The surface that this binder covered was a largely helical patch on a bacterial DUF7768 domain-containing protein. Small alanine side chains lay there among a methionine, a tyrosine and several glutamates, with a loop and a strand phenylalanine completing the site. The binder was a nanobody of 126 residues, numbered here sequentially along the chain. All structures and binding effects were computed rather than measured, and they may be mistaken.

Target sequence: MRKKVFICSPFRGDMEGNVRKAAAYSRMAVEEGHLPIAPHLLFPQFLNEGIEEERRLGIAMGMELLKGCDEVWVFGEATEGMAAEIAYATEQGKEIIFK

Starting design: EVQLVESGGGLVQPGGSLRLSCAASGRTYRILIEAWYRQAPGKGRELVAGIVGDGYTYYADSVKGRFTISRDNAKNTLYLQMNSLRPEDTAVYYCAARVVPRTVKTITVEELVQYWGQGTLVTVSS

Modelled complex:
């Protein structure tokens, strides 16, 4: 079974640019033989960031996905959301790799 | 520099309820996660429940459905509502906060600091 890698990267701000970066980061995990889990590439397909309840749901589902991963790969300077993911990953005993 | 003070522990019969409180103080750190841990005699400290800064809550399987973690931001107080208590819930319960210094711009695992309260004893016994 492939190692599942949570892609922890910026989203808000330059969303189009951050989505492109998340895709590139996910490709890096694929090239190392891993299964990337990138909520920023998935949730915007069906959740609206502008609706607060949907934003909170996306955060919760992202934490659920993170709990199921083997590692967390952190890209870029940590935002508030990324800081929470890093702290949760530490709590859950996940290996965290800063790229 | 983060201080955590627990209260609300005591003796309760099986099936009973207790509400634990944890008052937090300190201004030099940004709190990322708040959690309750417990330690039974002769055992290691284990996670009970946690809340991430955006309000995402999580629970140990052994307490899911019986315990509820919550936070009152106005009082800067973390709560643990414990219902349907069992003898195996007997433990010292600790409030914990995982924080980062306010001056840190780039967060690494090494910058994360865990603070603990002194603990409050919960005994579930007939």
């Amino acid at each position: 079974m492939r190692k599942k890698v949570f892609i922890c990267s910026p989203f808000r701000g330059d969303m189009e640019g951050n989505v492109r970066k998340a895709a590139a980061y996910s490709r890096m995990a694929v090239e190392e033989g891993h299964l990337p889990i990138a909520p920023h590439l998935l949730f915007p397909q069906f959740l609206n960031e502008g609706i607060e309840e949907e934003r909170r749901l996306g955060i919760a589902m992202g934490m659920e996905l993170l709990k199921g991963c083997d590692e967390v790969w952190v890209f870029g300077e940590a935002t508030e959301g990324m800081a929470a993911e890093i702290a949760y990953a530490t709590e859950q005993g996940k290996e965290i790799i800063f790229k | 520099e983060v201080q955590l003070v627990e209260s609300g522990g005591g003796l309760v019969q099986p099936g009973g309820s207790l509400r634990l409180s944890c008052a937090a103080s300190g201004r030099t750190y940004r709190i990322l996660i708040e959690a309750w841990y417990r330690q039974a005699p002769g055992k290691g400290r284990e996670l009970v429940a946690g809340i991430v800064g955006d309000g995402y809550t999580y629970y140990a399987d052994s307490v899911k459905g019986r315990f509820t973690i919550s936070r009152d931001n106005a009082k800067n107080t973390l709560y643990l509502q414990m219902n349907s208590l069992r003898p195996e819930d007997t433990a010292v319960y600790y409030c914990a906060a995982r924080v980062v210094p306010r001056t840190v711009k780039t967060i690494t695992v090494e910058e994360l600091v865990q603070y603990w309260g002194q603990g409050t004893l919960v005994t579930v016994s007939s």

At the start, the binder's first complementarity-determining region (CDR1) set Leu32 and Ile33 around target Ala87. CDR2 gathered Val52, Tyr56 and Tyr58 around target Tyr88, CDR3 reached target Ala78 and Phe98, and framework Tyr37 hydrogen-bonded to target Glu91. Each variant changed the binder and was compared with the working design, meaning the best one so far.

Val52Trp replaced a CDR2 valine that rested against target Ala84 and Tyr88. The binder was predicted to hold far more loosely than the starting design. No reliable bound arrangement emerged, so there were no new contacts to read, but a bulky indole probably could not fit where the compact valine had sat.

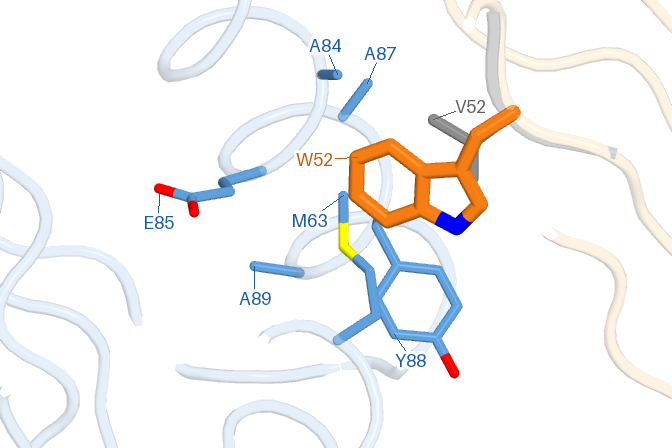
Val52Trp is overlaid on the earlier pose, with the old side chain gray, the new one orange, and target residues including Met63, Ala84 and Tyr88 blue. Throughout, dashed lines are the polar contacts of just the one model drawn; the text goes by what most predictions agree on, which may be fewer bonds.

Tyr56Ala removed a CDR2 ring that lay against target Ala60, Met63, Glu64 and Tyr88. Predicted affinity stood below that of the working design. The variant could not be placed with confidence; presumably a methyl group left bare much of the surface that tyrosine had covered.

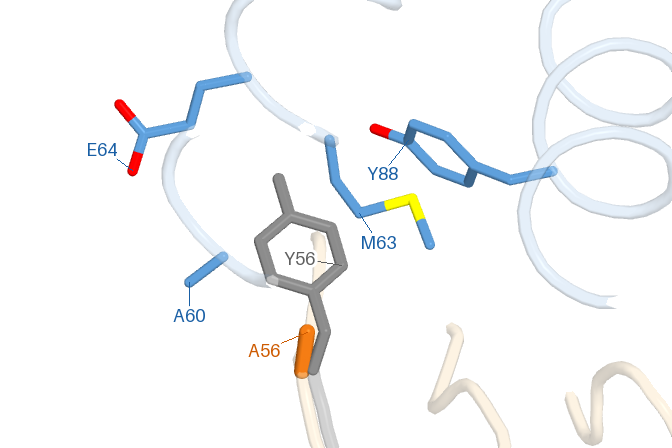
Tyr56Ala is overlaid on the earlier pose beside target Ala60, Met63, Glu64 and Tyr88.

Arg98Asn altered a CDR3 arginine that only grazed target Ala87, Thr90 and Glu91. The computed verdict was that binding worsened greatly, and the complex was left uncertain. Such light contacts did not explain so large a loss. The arginine may have offered a useful positive charge near the target's glutamate, or supported the shape of its own loop.

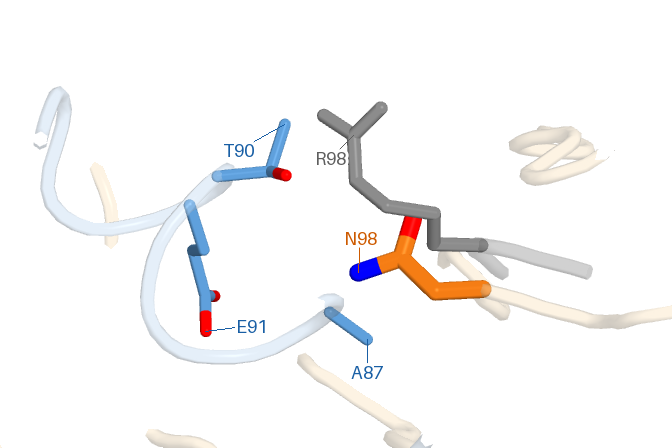
Arg98Asn is shown with target Ala87, Thr90 and Glu91.

Ile107Phe put an aromatic ring in CDR3, where isoleucine had touched target Ala78 and Ala83. The change seemed unfavorable to predicted binding, and gave no dependable pose. Both residues are hydrophobic, which suggested that size or shape was the difficulty.

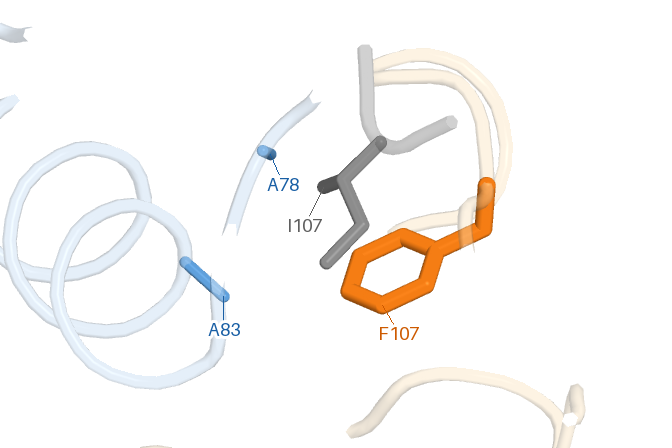
Ile107Phe is overlaid on the earlier pose next to target Ala78 and Ala83.

Ile33Val/Ile107Leu/Leu112Gln changed CDR1 and CDR3 together. Ile33 had met target Ala87 and Tyr88, Ile107 target Ala78 and Ala83, and Leu112 target Ala87. This variant was expected to bind far less avidly than the working design, and its position on the target was unresolved. Shortening one side chain and making another polar might have spoiled the packing around target Ala87, although no single change could be blamed.

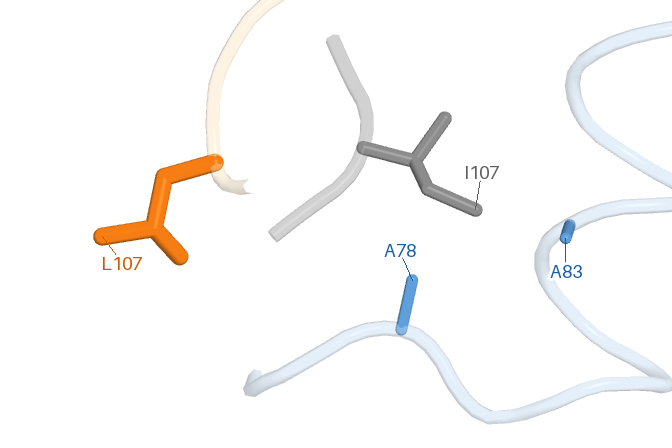
Ile107Leu is overlaid on the earlier pose with target Ala78 and Ala83.

Tyr56Leu exchanged the CDR2 tyrosine spanning target Ala60, Met63, Glu64 and Tyr88 for a branched aliphatic residue. Modelled affinity sank far below that of the working design, with no trustworthy structure to inspect. Together with the alanine variant, this suggested that the site preferred tyrosine's broad ring or its hydroxyl. Why leucine fared worse than alanine remained unclear.

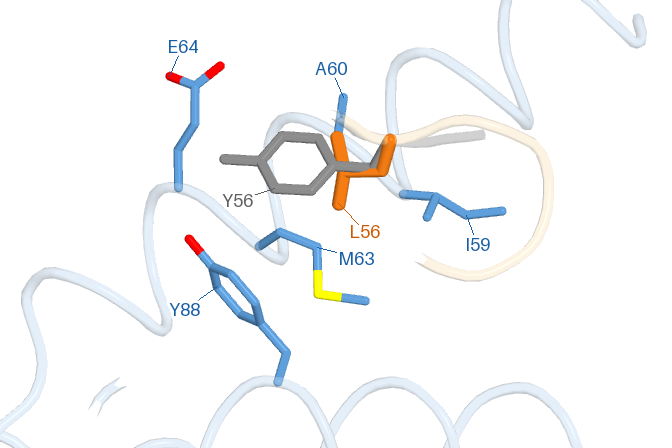
Tyr56Leu is overlaid on the earlier pose among target Ile59, Ala60, Met63, Glu64 and Tyr88.

Ile107Trp placed the largest side chain at the CDR3 contact with target Ala78 and Ala83. The prediction was for a looser binder, whose placement remained in doubt. As with phenylalanine, a rigid ring seemed to suit these alanines less well than isoleucine did.

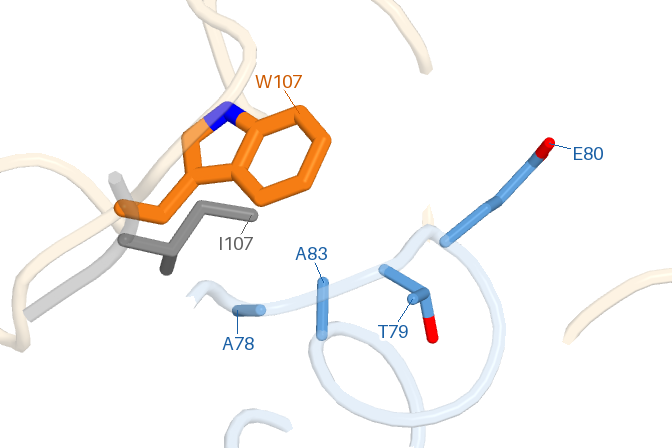
Ile107Trp is shown near target Ala78, Thr79, Glu80 and Ala83.

Asp54Ile swapped a charged CDR2 residue, which just brushed target Ile59, for a hydrophobic one. Computed affinity stood about level with that of the working design, and the change was not kept. The isoleucine packed against target Arg56 and Ile59. Added contact thus brought no clear benefit, perhaps because a branched, nonpolar residue carried its own cost in this loop.

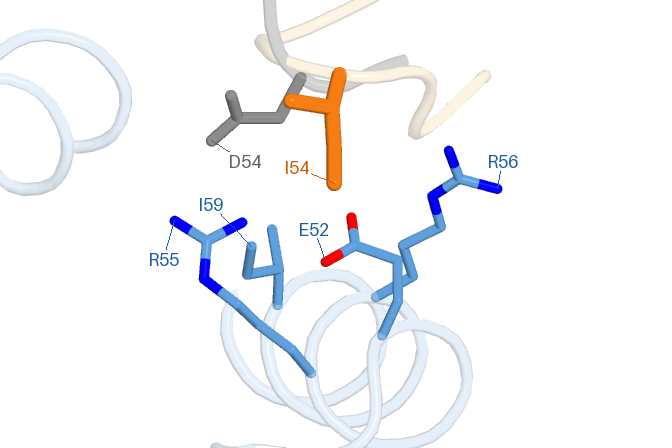
Asp54Ile is shown with target Glu52, Arg55, Arg56 and Ile59.

Arg30Ser/Lys105His/Leu112Gly replaced a CDR1 arginine salt-bridged to target Glu80, a CDR3 lysine that skimmed target Ala78, and the leucine on target Ala87. In the prediction, binding worsened sharply, and no convincing complex formed. Loss of the salt bridge, loss of leucine packing and the flexibility of glycine could each have contributed.

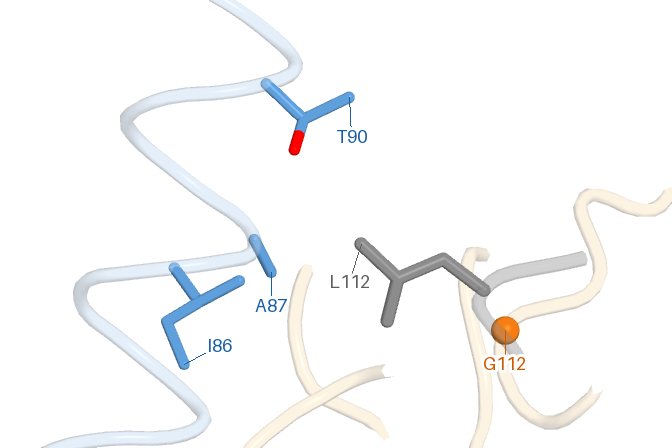
Leu112Gly is overlaid on the earlier pose beside target Ile86, Ala87 and Thr90.

Ile33Val/Val104Ile/Lys105Ile trimmed the CDR1 residue on target Ala87 and Tyr88 and altered two CDR3 neighbors. Val104 had no steady target contact, while Lys105 lay at the edge of target Ala78. The combination appeared strongly unfavorable to modelled binding and yielded no reliable pose. Thinner packing or a disturbed CDR3 was plausible, but the effects could not be separated.

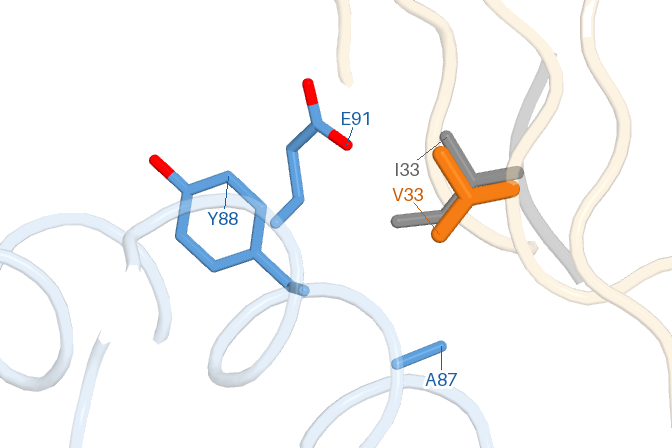
Ile33Val is shown with target Ala87, Tyr88 and Glu91.

Val52Tyr introduced a phenol ring at the CDR2 contact with target Ala84 and Tyr88. The variant was predicted to bind much less avidly than the working design. Its bound geometry was uncertain, but the agreement with tryptophan supported the inference that this position had little spare room.

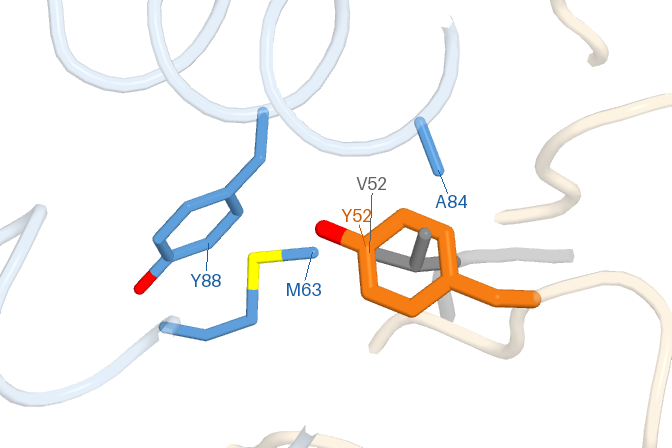
Val52Tyr is shown with target Met63, Ala84 and Tyr88.

Asp54Asn turned the CDR2 carboxylate that brushed target Ile59 into a neutral amide of similar size. Predicted affinity rose above that of the starting design, and this variant became the working design. Asn54 packed against target Ile59 and Ala84, while binder Arg30 and Tyr58 lost their packing on target Glu80 and Glu91, respectively. Removing a negative charge near a glutamate-rich surface may have helped. Since isoleucine had also removed it without benefit, asparagine's shape or polarity probably mattered too.

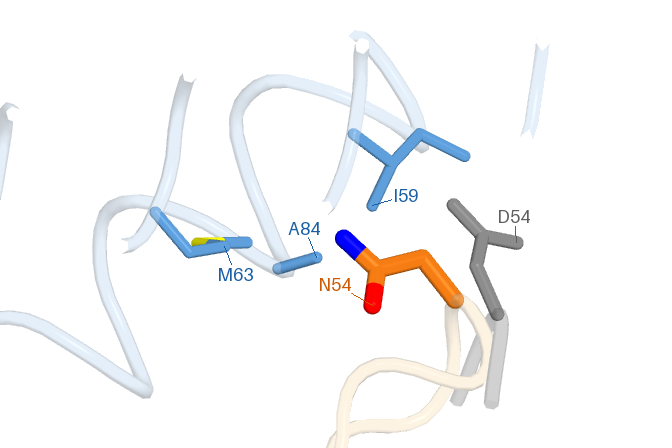
Asp54Asn is shown with target Ile59, Met63 and Ala84.

Gln114Arg lengthened a CDR3 residue that scarcely reached target Glu91 and gave it a positive charge. The binder was computed to be tighter, and the change was carried forward. Arg114 formed a salt bridge with that glutamate, the likeliest source of the gain, since arginine supplies both reach and a complementary charge.

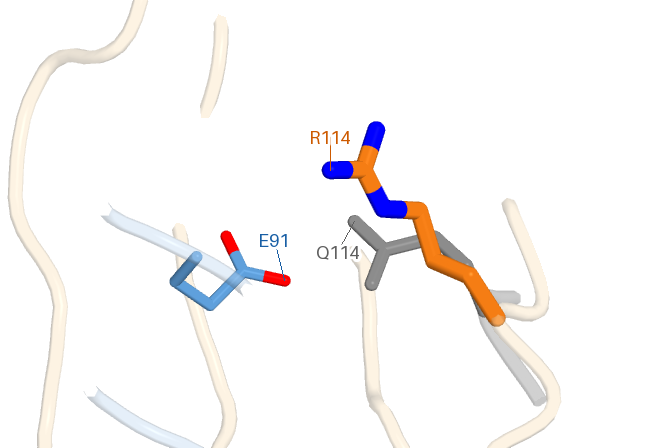
Gln114Arg is shown with target Glu91.

Ile33Asn/Ile107Leu/Arg114Lys altered the CDR1 isoleucine then touching target Ala87, Tyr88 and Glu91, the CDR3 isoleucine on target Ala83, and the newly bridging arginine. Expected affinity stood far below that of the working design. Asn33 kept target Ala87 and hydrogen-bonded to Glu91 but lost Tyr88. Leu107 met target Ala78 and Ala83, and Lys114 hardly reached target Glu91. Elsewhere, binder Tyr58 regained target Glu91, while binder Val109 and Leu112 lost target Ile96 and Thr90, respectively. The new contacts apparently did not repay the lost packing and salt bridge, though each change's share was unknown.

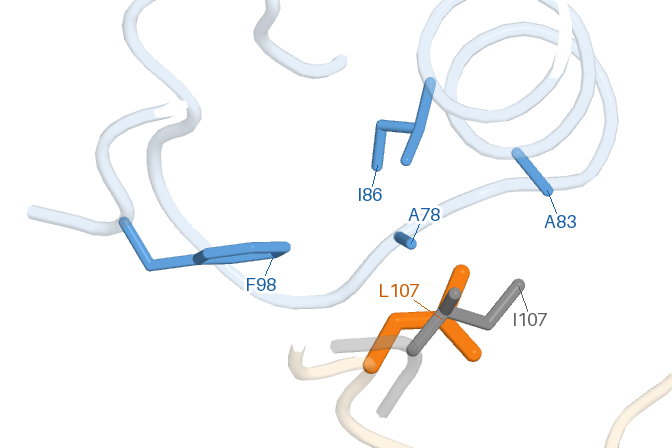
Ile107Leu is shown among target Ala78, Ala83, Ile86 and Phe98.

Gly53Ile added a side chain at a CDR2 position with no steady target contact. The computed verdict was improved binding, and the change joined the working design. Ile53 settled against target Ala84, binder Val52 gained target Met63, and binder Leu112 shifted from target Thr90 to Ile86. Alanine's small methyl group leaves room for a larger nonpolar partner, and isoleucine probably filled space that glycine had left empty.

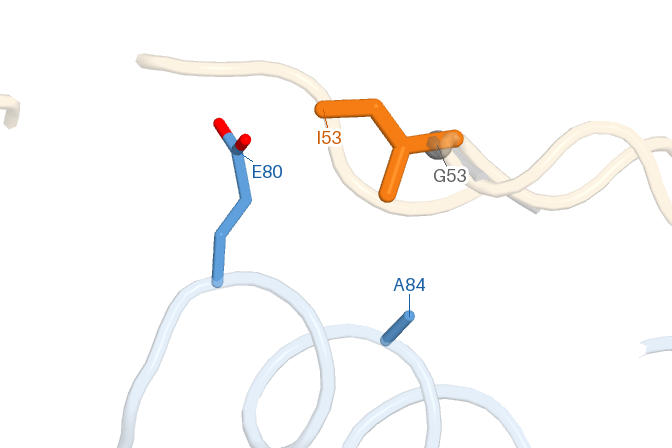
Gly53Ile is shown with target Glu80 and Ala84.

Ile33Leu/Val52Pro/Val100Ile changed the CDR1 contact with target Ala87, Tyr88 and Glu91, the CDR2 contact with target Met63 and Ala84, and a CDR3 valine with no lasting target contact. The set seemed highly unfavorable to predicted binding, and no pose could be trusted. Proline restricts the backbone and lacks an amide hydrogen, so it might have distorted CDR2, but it was not tested alone.

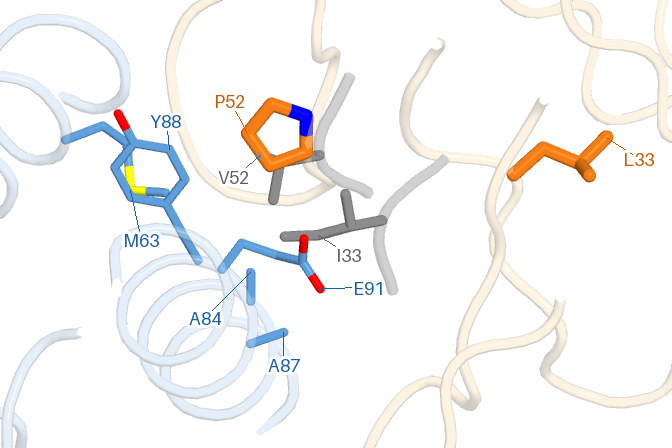
Val52Pro and Ile33Leu are overlaid on the earlier pose with target Met63, Ala84, Ala87, Tyr88 and Glu91.

Ile33Leu/Glu34Met/Glu111Ser made the same swap against target Ala87, Tyr88 and Glu91, and replaced glutamates in CDR1 and CDR3 that had no steady target contact. This variant was predicted to bind more avidly and became the working design. Leu33 kept the isoleucine's partners, Met34 and Ser111 still made no steady contact, and binder Ile107 gained target Ile86. The contacts explained little, although shedding negative charge might have eased the approach to an acidic surface. Leucine was evidently tolerated here, which pointed toward its companions in the preceding variant's loss.

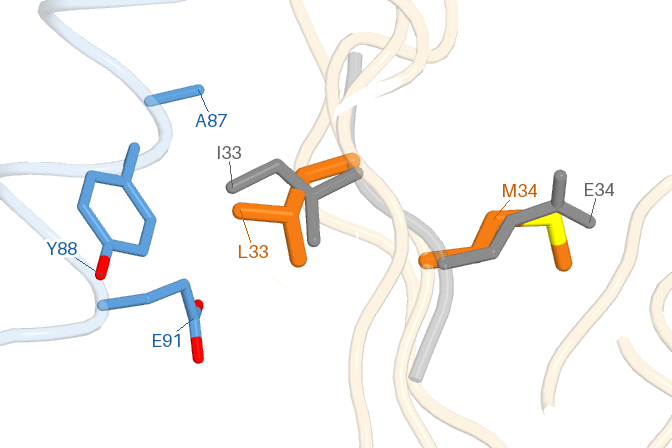
Ile33Leu and Glu34Met are shown with target Ala87, Tyr88 and Glu91.

Tyr56Met/Lys105Arg/Arg114Lys replaced the CDR2 ring on target Ala60, Met63 and Tyr88, a CDR3 lysine that grazed target Glu77, and the arginine paired with target Glu91. Computed affinity fell far below that of the working design. Met56 retained target Met63 and Tyr88 but lost Ala60, and binder Asn54 lost target Ile59. Arg105 remained marginal, while Lys114 preserved the salt bridge. Reduced CDR2 coverage was therefore a reasonable suspect, although lysine may also have been an imperfect substitute for arginine.

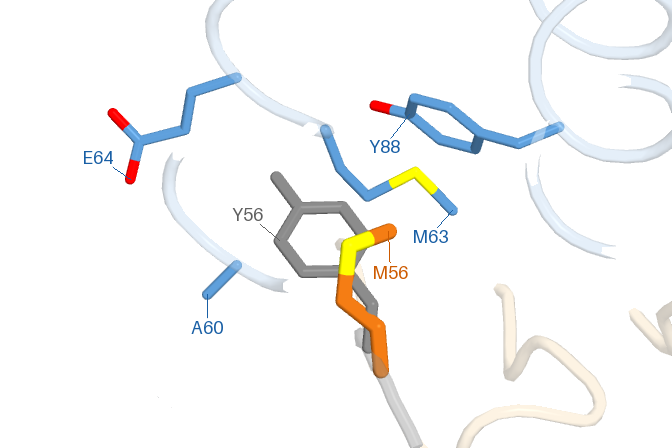
Tyr56Met is shown with target Ala60, Met63, Glu64 and Tyr88.

Leu33Phe/Ile53Asn/Tyr56Met enlarged the CDR1 residue on target Ala87, Tyr88 and Glu91, made a CDR2 contact with target Ala84 polar, and removed the ring on target Ala60, Met63 and Tyr88. The binder was predicted to be far looser, and it could not be positioned reliably. Crowding in CDR1 and poorer nonpolar packing in CDR2 were both possible causes.

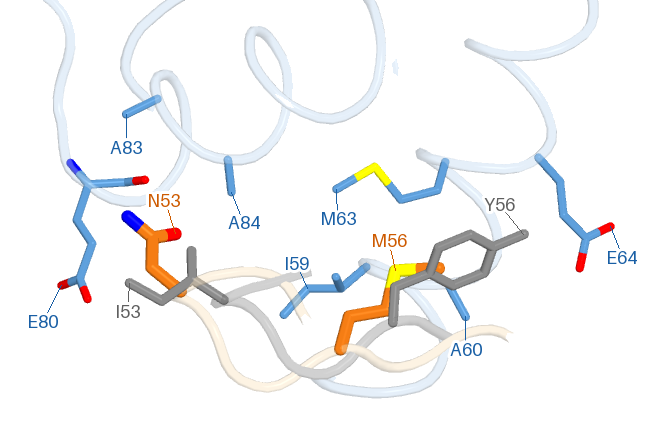
Tyr56Met and Ile53Asn are shown with target residues including Ala60, Met63, Glu80 and Ala84.

The best design overall carried Ile33Leu/Glu34Met/Gly53Ile/Asp54Asn/Glu111Ser/Gln114Arg. Its predicted binding was far better than that of the start, and its interface was modelled with confidence.

Final design: EVQLVESGGGLVQPGGSLRLSCAASGRTYRILLMAWYRQAPGKGRELVAGIVINGYTYYADSVKGRFTISRDNAKNTLYLQMNSLRPEDTAVYYCAARVVPRTVKTITVESLVRYWGQGTLVTVSS

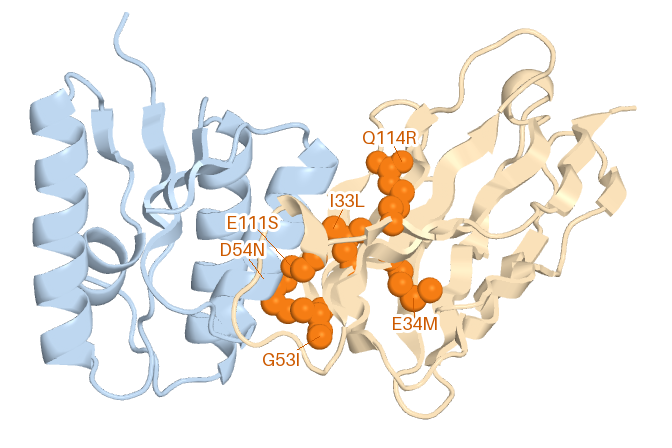
The whole final complex is shown with the target pale blue, the binder pale orange, and side chains that differ from the start as orange spheres.

Taken together, the predictions favored aliphatic side chains over the target's alanines. Binder Leu32 and Leu33 covered target Ala87, binder Val52 and Ile53 covered target Ala84, and binder Ile107 lay on target Ala78, Ala83 and Ile86. Tyrosine was preferred at binder position 56, where it spanned target Ala60, Met63 and Tyr88, and a small neutral amide at position 54. Binder Tyr58, Val109 and Leu112 extended the packing to target Tyr88, Phe98 and Thr90, respectively, though none was tested alone. Target Glu91 called for polar and positive partners, receiving a hydrogen bond from binder Tyr37 and salt bridges from binder Arg98 and Arg114.

In the binder, the predictions disfavored aromatic rings at positions 52 and 107, nonaromatic replacements for Tyr56, and asparagine in place of Arg98. With less certainty, because these changes came only in groups, they also argued against proline at 52, lysine at 114, glycine or glutamine at 112, and straying from leucine or isoleucine at 33. What they favored was nonpolar packing sized to each site, with positive charge within reach of target Glu91.